Engineer: The binder covers a face of β-strands and adjoining loops on a fluoroacetyl-CoA-specific thioesterase-like domain-containing protein from a Tissierellia bacterium. It is an antibody Fv, numbered sequentially along each chain.

Target: MDCSAILKLGETVSKEYIVEETDSANHLGNEGITVLSTPAMIKYMELTAAGIVFERVSKKYRPVGTRINIKHINPAPVGEKITVEAVVNRIDGPKVTFDVKVLNKESSVGYGECTFHVVGLDKFRSRF

Starting binder: VH: EVQLLESGGGLVRPGGSLRLSCAASEFTFRNYAMVWVRQAPGKGLEWVSAIYQNGATTYYADSVKSRFTISRDNSKNTLYLQMNSLRAEDTAVYYCARQLKVWQLYLDLWGRGTLVTVSS VL: QSVLTQPPSVSAAPGQKVAVSCSGSSSIIEKYDVSWYQQLPGTAPKLLIYDDNKRPSGIPDRFSGSKSGTSATLGITGLQTGDEADYYCGTFALGNDRGVFGGGTRLTVL

Analyst: Every structure and outcome here comes from computational prediction, with no experimental measurement behind it.

Engineer: Heavy N31 in CDR-H1 rests against target L9. What does N31→Q do?

Analyst: It is predicted to strengthen binding and joins the parent sequence. Glutamine also meets L9; its extra length may improve the fit, though the contacts don't show why.

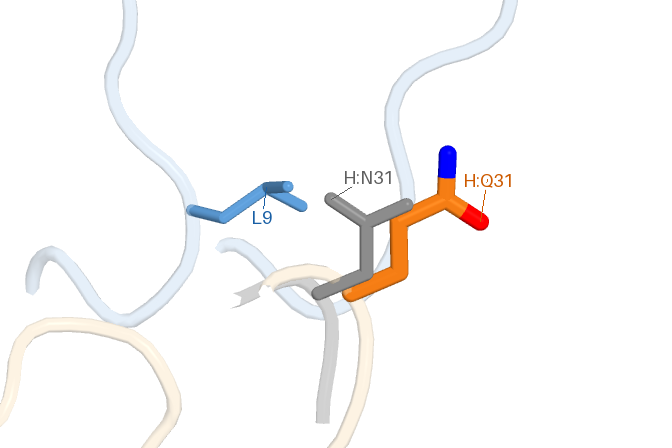
Heavy N31→Q beside target L9, with the old side chain gray, the new one orange and the target blue. The close-ups each come from a single predicted structure, whose polar contacts are dashed; only those that persist from model to model count as bonds in the text.

Engineer: Heavy Q53 in CDR-H2 touches target L9 and G10 and hydrogen-bonds to N89's backbone and side chain. What about Q53→I?

Analyst: That variant ranks far worse, with no reliable placement on the target. Isoleucine's side chain cannot make those hydrogen bonds, which probably accounts for it.

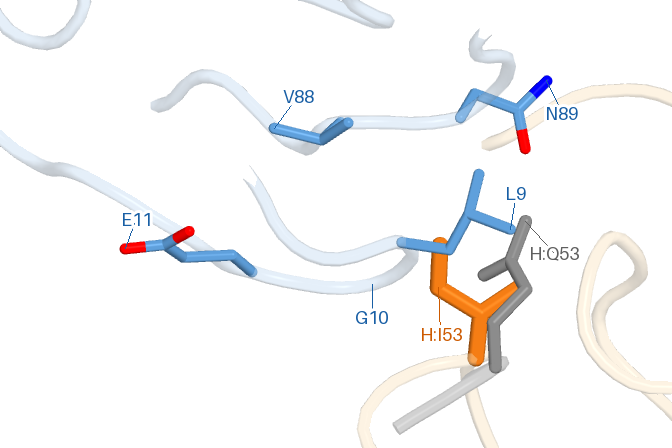
Heavy Q53→I, overlaid on the parent's pose, with target L9, G10 and N89.

Engineer: And heavy N54→G next door? The asparagine lies against target G10 and hydrogen-bonds to its backbone.

Analyst: Predicted affinity is about the same, so asparagine stays. Glycine makes a backbone-to-backbone hydrogen bond with target L9, suggesting the side chain is dispensable.

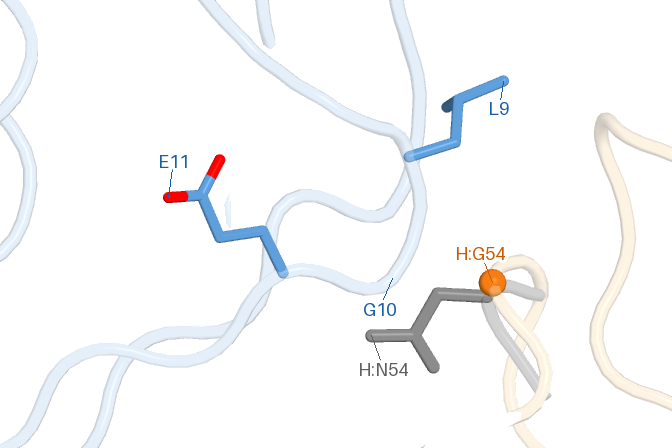
Heavy N54→G with target L9, G10 and E11.

Engineer: Heavy Y52, in the same loop, leans on target V87. How does Y52→E fare?

Analyst: It brings a large predicted loss, and the pose becomes uncertain. Valine's nonpolar surface likely suits an aromatic ring much better than a charged group that prefers water.

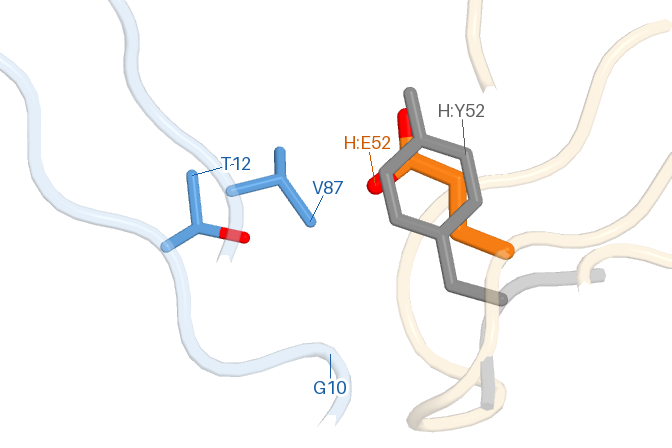
Heavy Y52→E with target G10, T12 and V87.

Engineer: Light G95 in CDR-L3 hydrogen-bonds through its backbone to target S108. What happens with G95→L?

Analyst: Predicted affinity is higher, and the change is carried forward. Leucine settles against target E106 and S107, probably covering surface that glycine cannot reach.

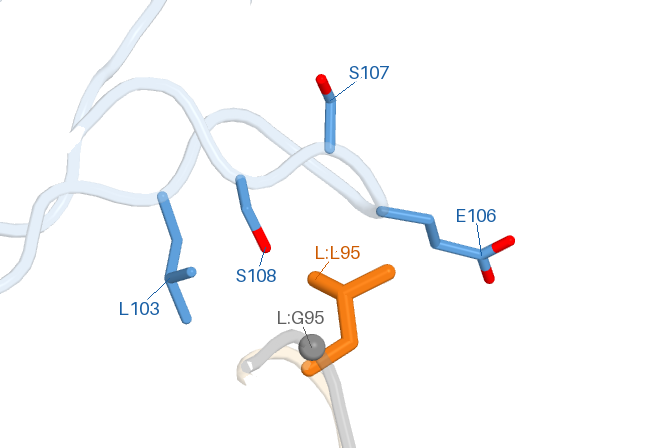
Light G95→L with target L103, E106, S107 and S108.

Engineer: Heavy K101 in CDR-H3 forms a salt bridge with target E113. What about K101→M?

Analyst: It is predicted to weaken binding. Methionine touches target D99 and E113 but offers these acids no positive charge, the likely cost. Light D33 and D51 gain contacts with target K71, D51 through a salt bridge, without making up the difference.

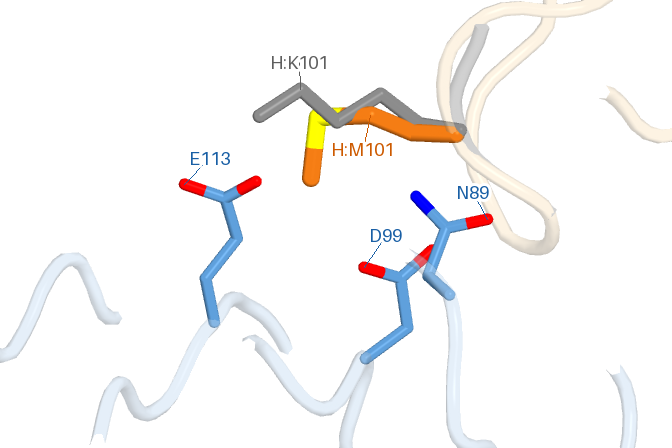
Heavy K101→M with target N89, D99 and E113.

Engineer: Heavy W103, also in CDR-H3, lies across target E85, V87, D99, V100 and K101. What does W103→K give?

Analyst: Predicted affinity is far lower, and no dependable pose emerges. Despite the nearby acids, this patch seems to need a broad nonpolar face, and target K101 may repel another lysine.

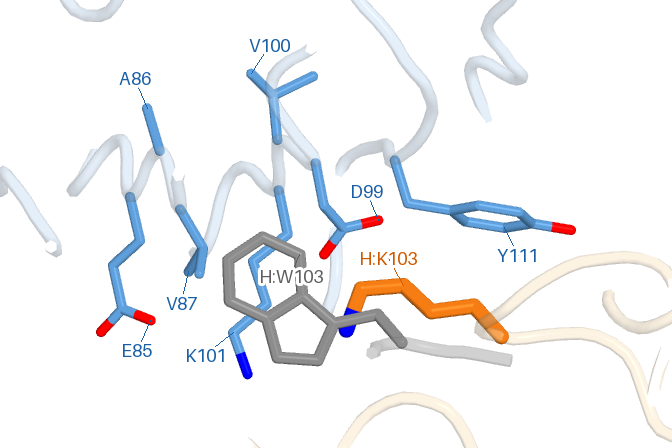
Heavy W103→K with target E85, V87, D99, V100 and K101.

Engineer: And heavy W103→F, on that same patch?

Analyst: This one is predicted to boost binding and enters the parent sequence. Phenylalanine touches the same residues, while heavy K101 now also nestles against target E113. The smaller ring may let the loop seat more closely.

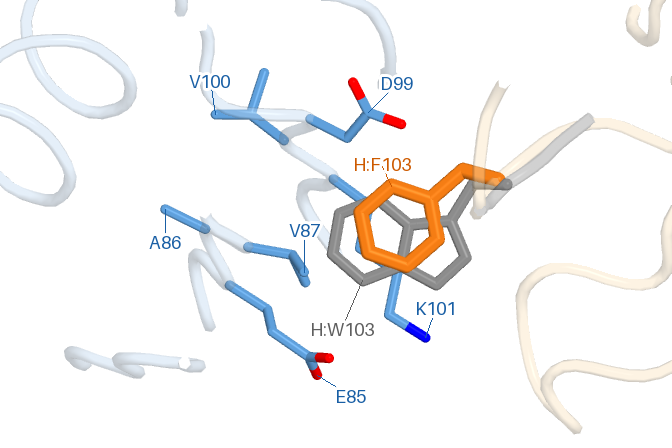
Heavy W103→F with target E85, V87, D99, V100 and K101.

Engineer: Light L95 now contacts target L103, E106 and S107. How about L95→V?

Analyst: It ranks about level, so leucine remains. The shorter valine only grazes those residues and S108, so close packing alone may not explain leucine's advantage over glycine.

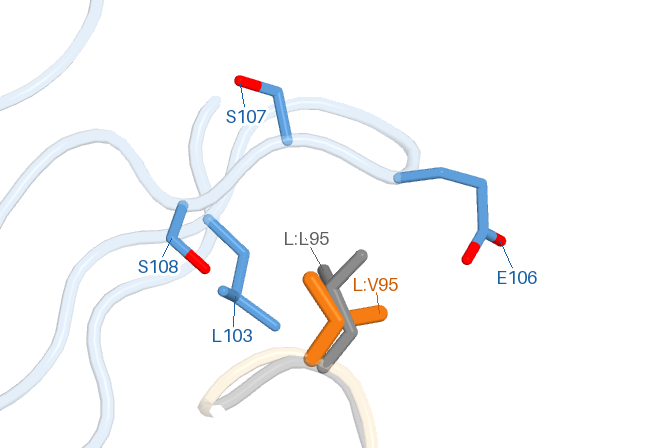
Light L95→V with target L103, E106, S107 and S108.

Engineer: Light D52 in CDR-L2 has a salt bridge to target K71. What follows from D52→M?

Analyst: Predicted binding hardly moves, and aspartate is kept. Methionine finds no lasting partner, while heavy N54 picks up a hydrogen bond to target G10's backbone. The bridge may be expendable because light D33 also pairs with K71.

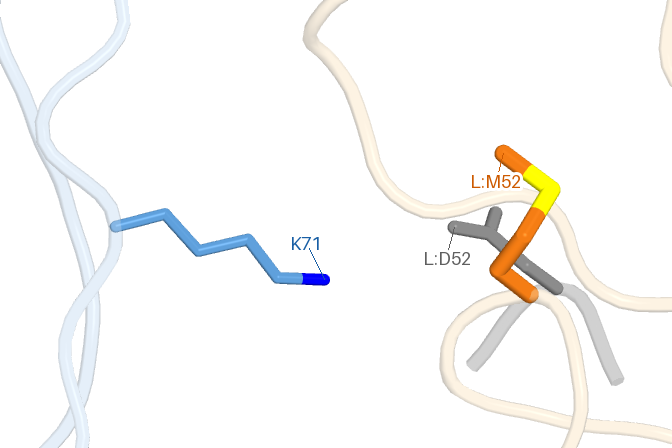
Light D52→M with target K71.

Engineer: Heavy Q31 sits against target L9. What does Q31→M do?

Analyst: The variant ranks much like the parent sequence, which keeps glutamine. Methionine also meets L9, so reach may matter more than polarity here.

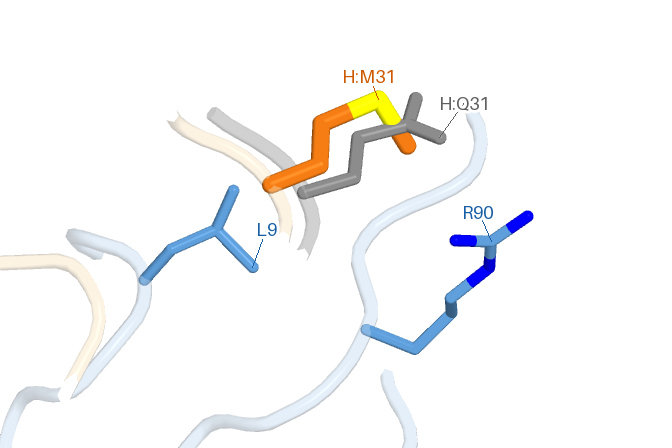
Heavy Q31→M with target L9 and R90.

Engineer: Heavy F103 covers target E85, V87, D99, V100 and K101. And F103→M?

Analyst: That is predicted to diminish binding. Methionine holds D99, V100 and K101 but loses E85 and V87. A flat ring probably spans the two strands better than a narrow, flexible chain.

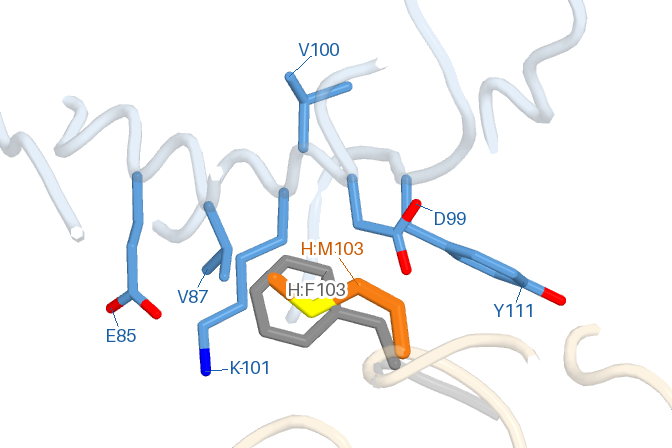
Heavy F103→M with target E85, V87, D99, V100 and K101.

Engineer: Light L94 in CDR-L3 touches target K101, S108 and Y111, and its backbone hydrogen-bonds to that lysine. What about L94→D?

Analyst: The predicted loss is large. Aspartate makes no stable contact, heavy F103 loses target E85, heavy K101 loses its packing against E113, and light Y32 loses a hydrogen bond to S108. New hydrogen bonds from heavy N54 and light K31 do not compensate. Leucine likely acts as a nonpolar anchor that helps position both chains.

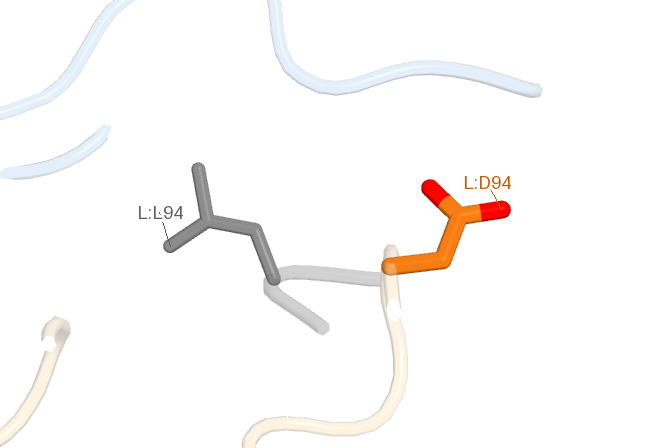
Light L94→D, with the parent overlaid on the variant's pose.

Engineer: Light L95 still lies on target L103, E106 and S107. How does L95→F compare?

Analyst: Predicted affinity is essentially unchanged, and leucine stays. Phenylalanine contacts L103 and S107 and makes a backbone hydrogen bond to S108, suggesting room for various sizes.

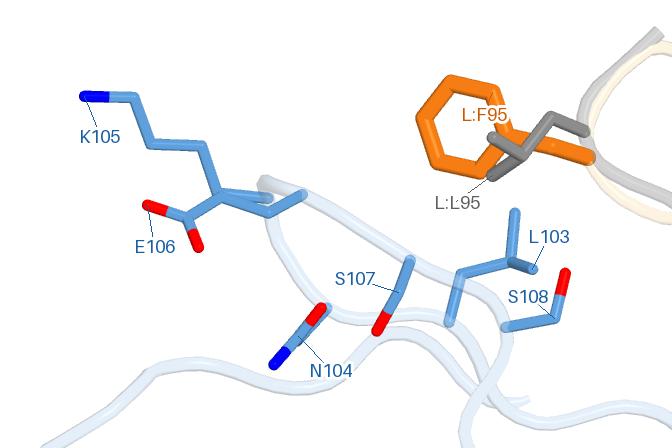
Light L95→F with target L103, E106, S107 and S108.

Engineer: Which design is best overall?

Analyst: The one carrying heavy N31→Q + heavy W103→F + light G95→L. It ranks far better than the start, with a confidently predicted interface.

Final binder: VH: EVQLLESGGGLVRPGGSLRLSCAASEFTFRQYAMVWVRQAPGKGLEWVSAIYQNGATTYYADSVKSRFTISRDNSKNTLYLQMNSLRAEDTAVYYCARQLKVFQLYLDLWGRGTLVTVSS VL: QSVLTQPPSVSAAPGQKVAVSCSGSSSIIEKYDVSWYQQLPGTAPKLLIYDDNKRPSGIPDRFSGSKSGTSATLGITGLQTGDEADYYCGTFALLNDRGVFGGGTRLTVL

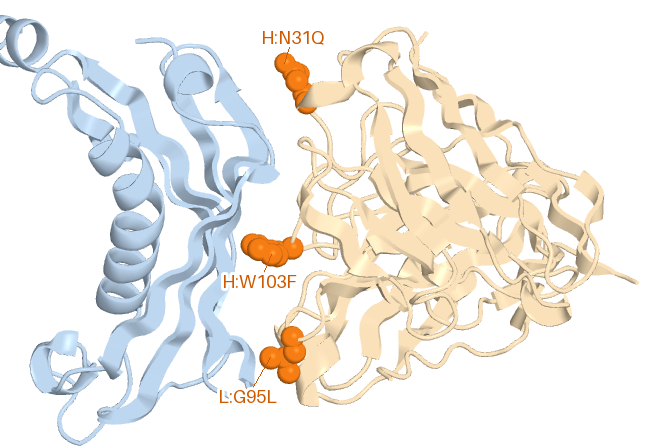
The final complex, with the target pale blue, the binder pale orange and the changed side chains as orange spheres.

Engineer: What does this target want from a binder?

Analyst: The predictions favor an aromatic ring at heavy 103 spanning target V87 and D99, with phenylalanine ahead of tryptophan. They also favor tyrosine at heavy 52 against V87, glutamine at heavy 53 to hydrogen-bond with N89, lysine at heavy 101 opposite E113, and leucine at light 94 against target K101 and Y111.

Other positions allow more choice. Heavy 31 takes glutamine or methionine, light 95 takes leucine, valine or phenylalanine, heavy 54 tolerates glycine, and light 52 tolerates methionine. The predictions argue against putting charge at heavy 52, heavy 103 or light 94, giving up the ring at heavy 103, or making heavy 53 or heavy 101 nonpolar.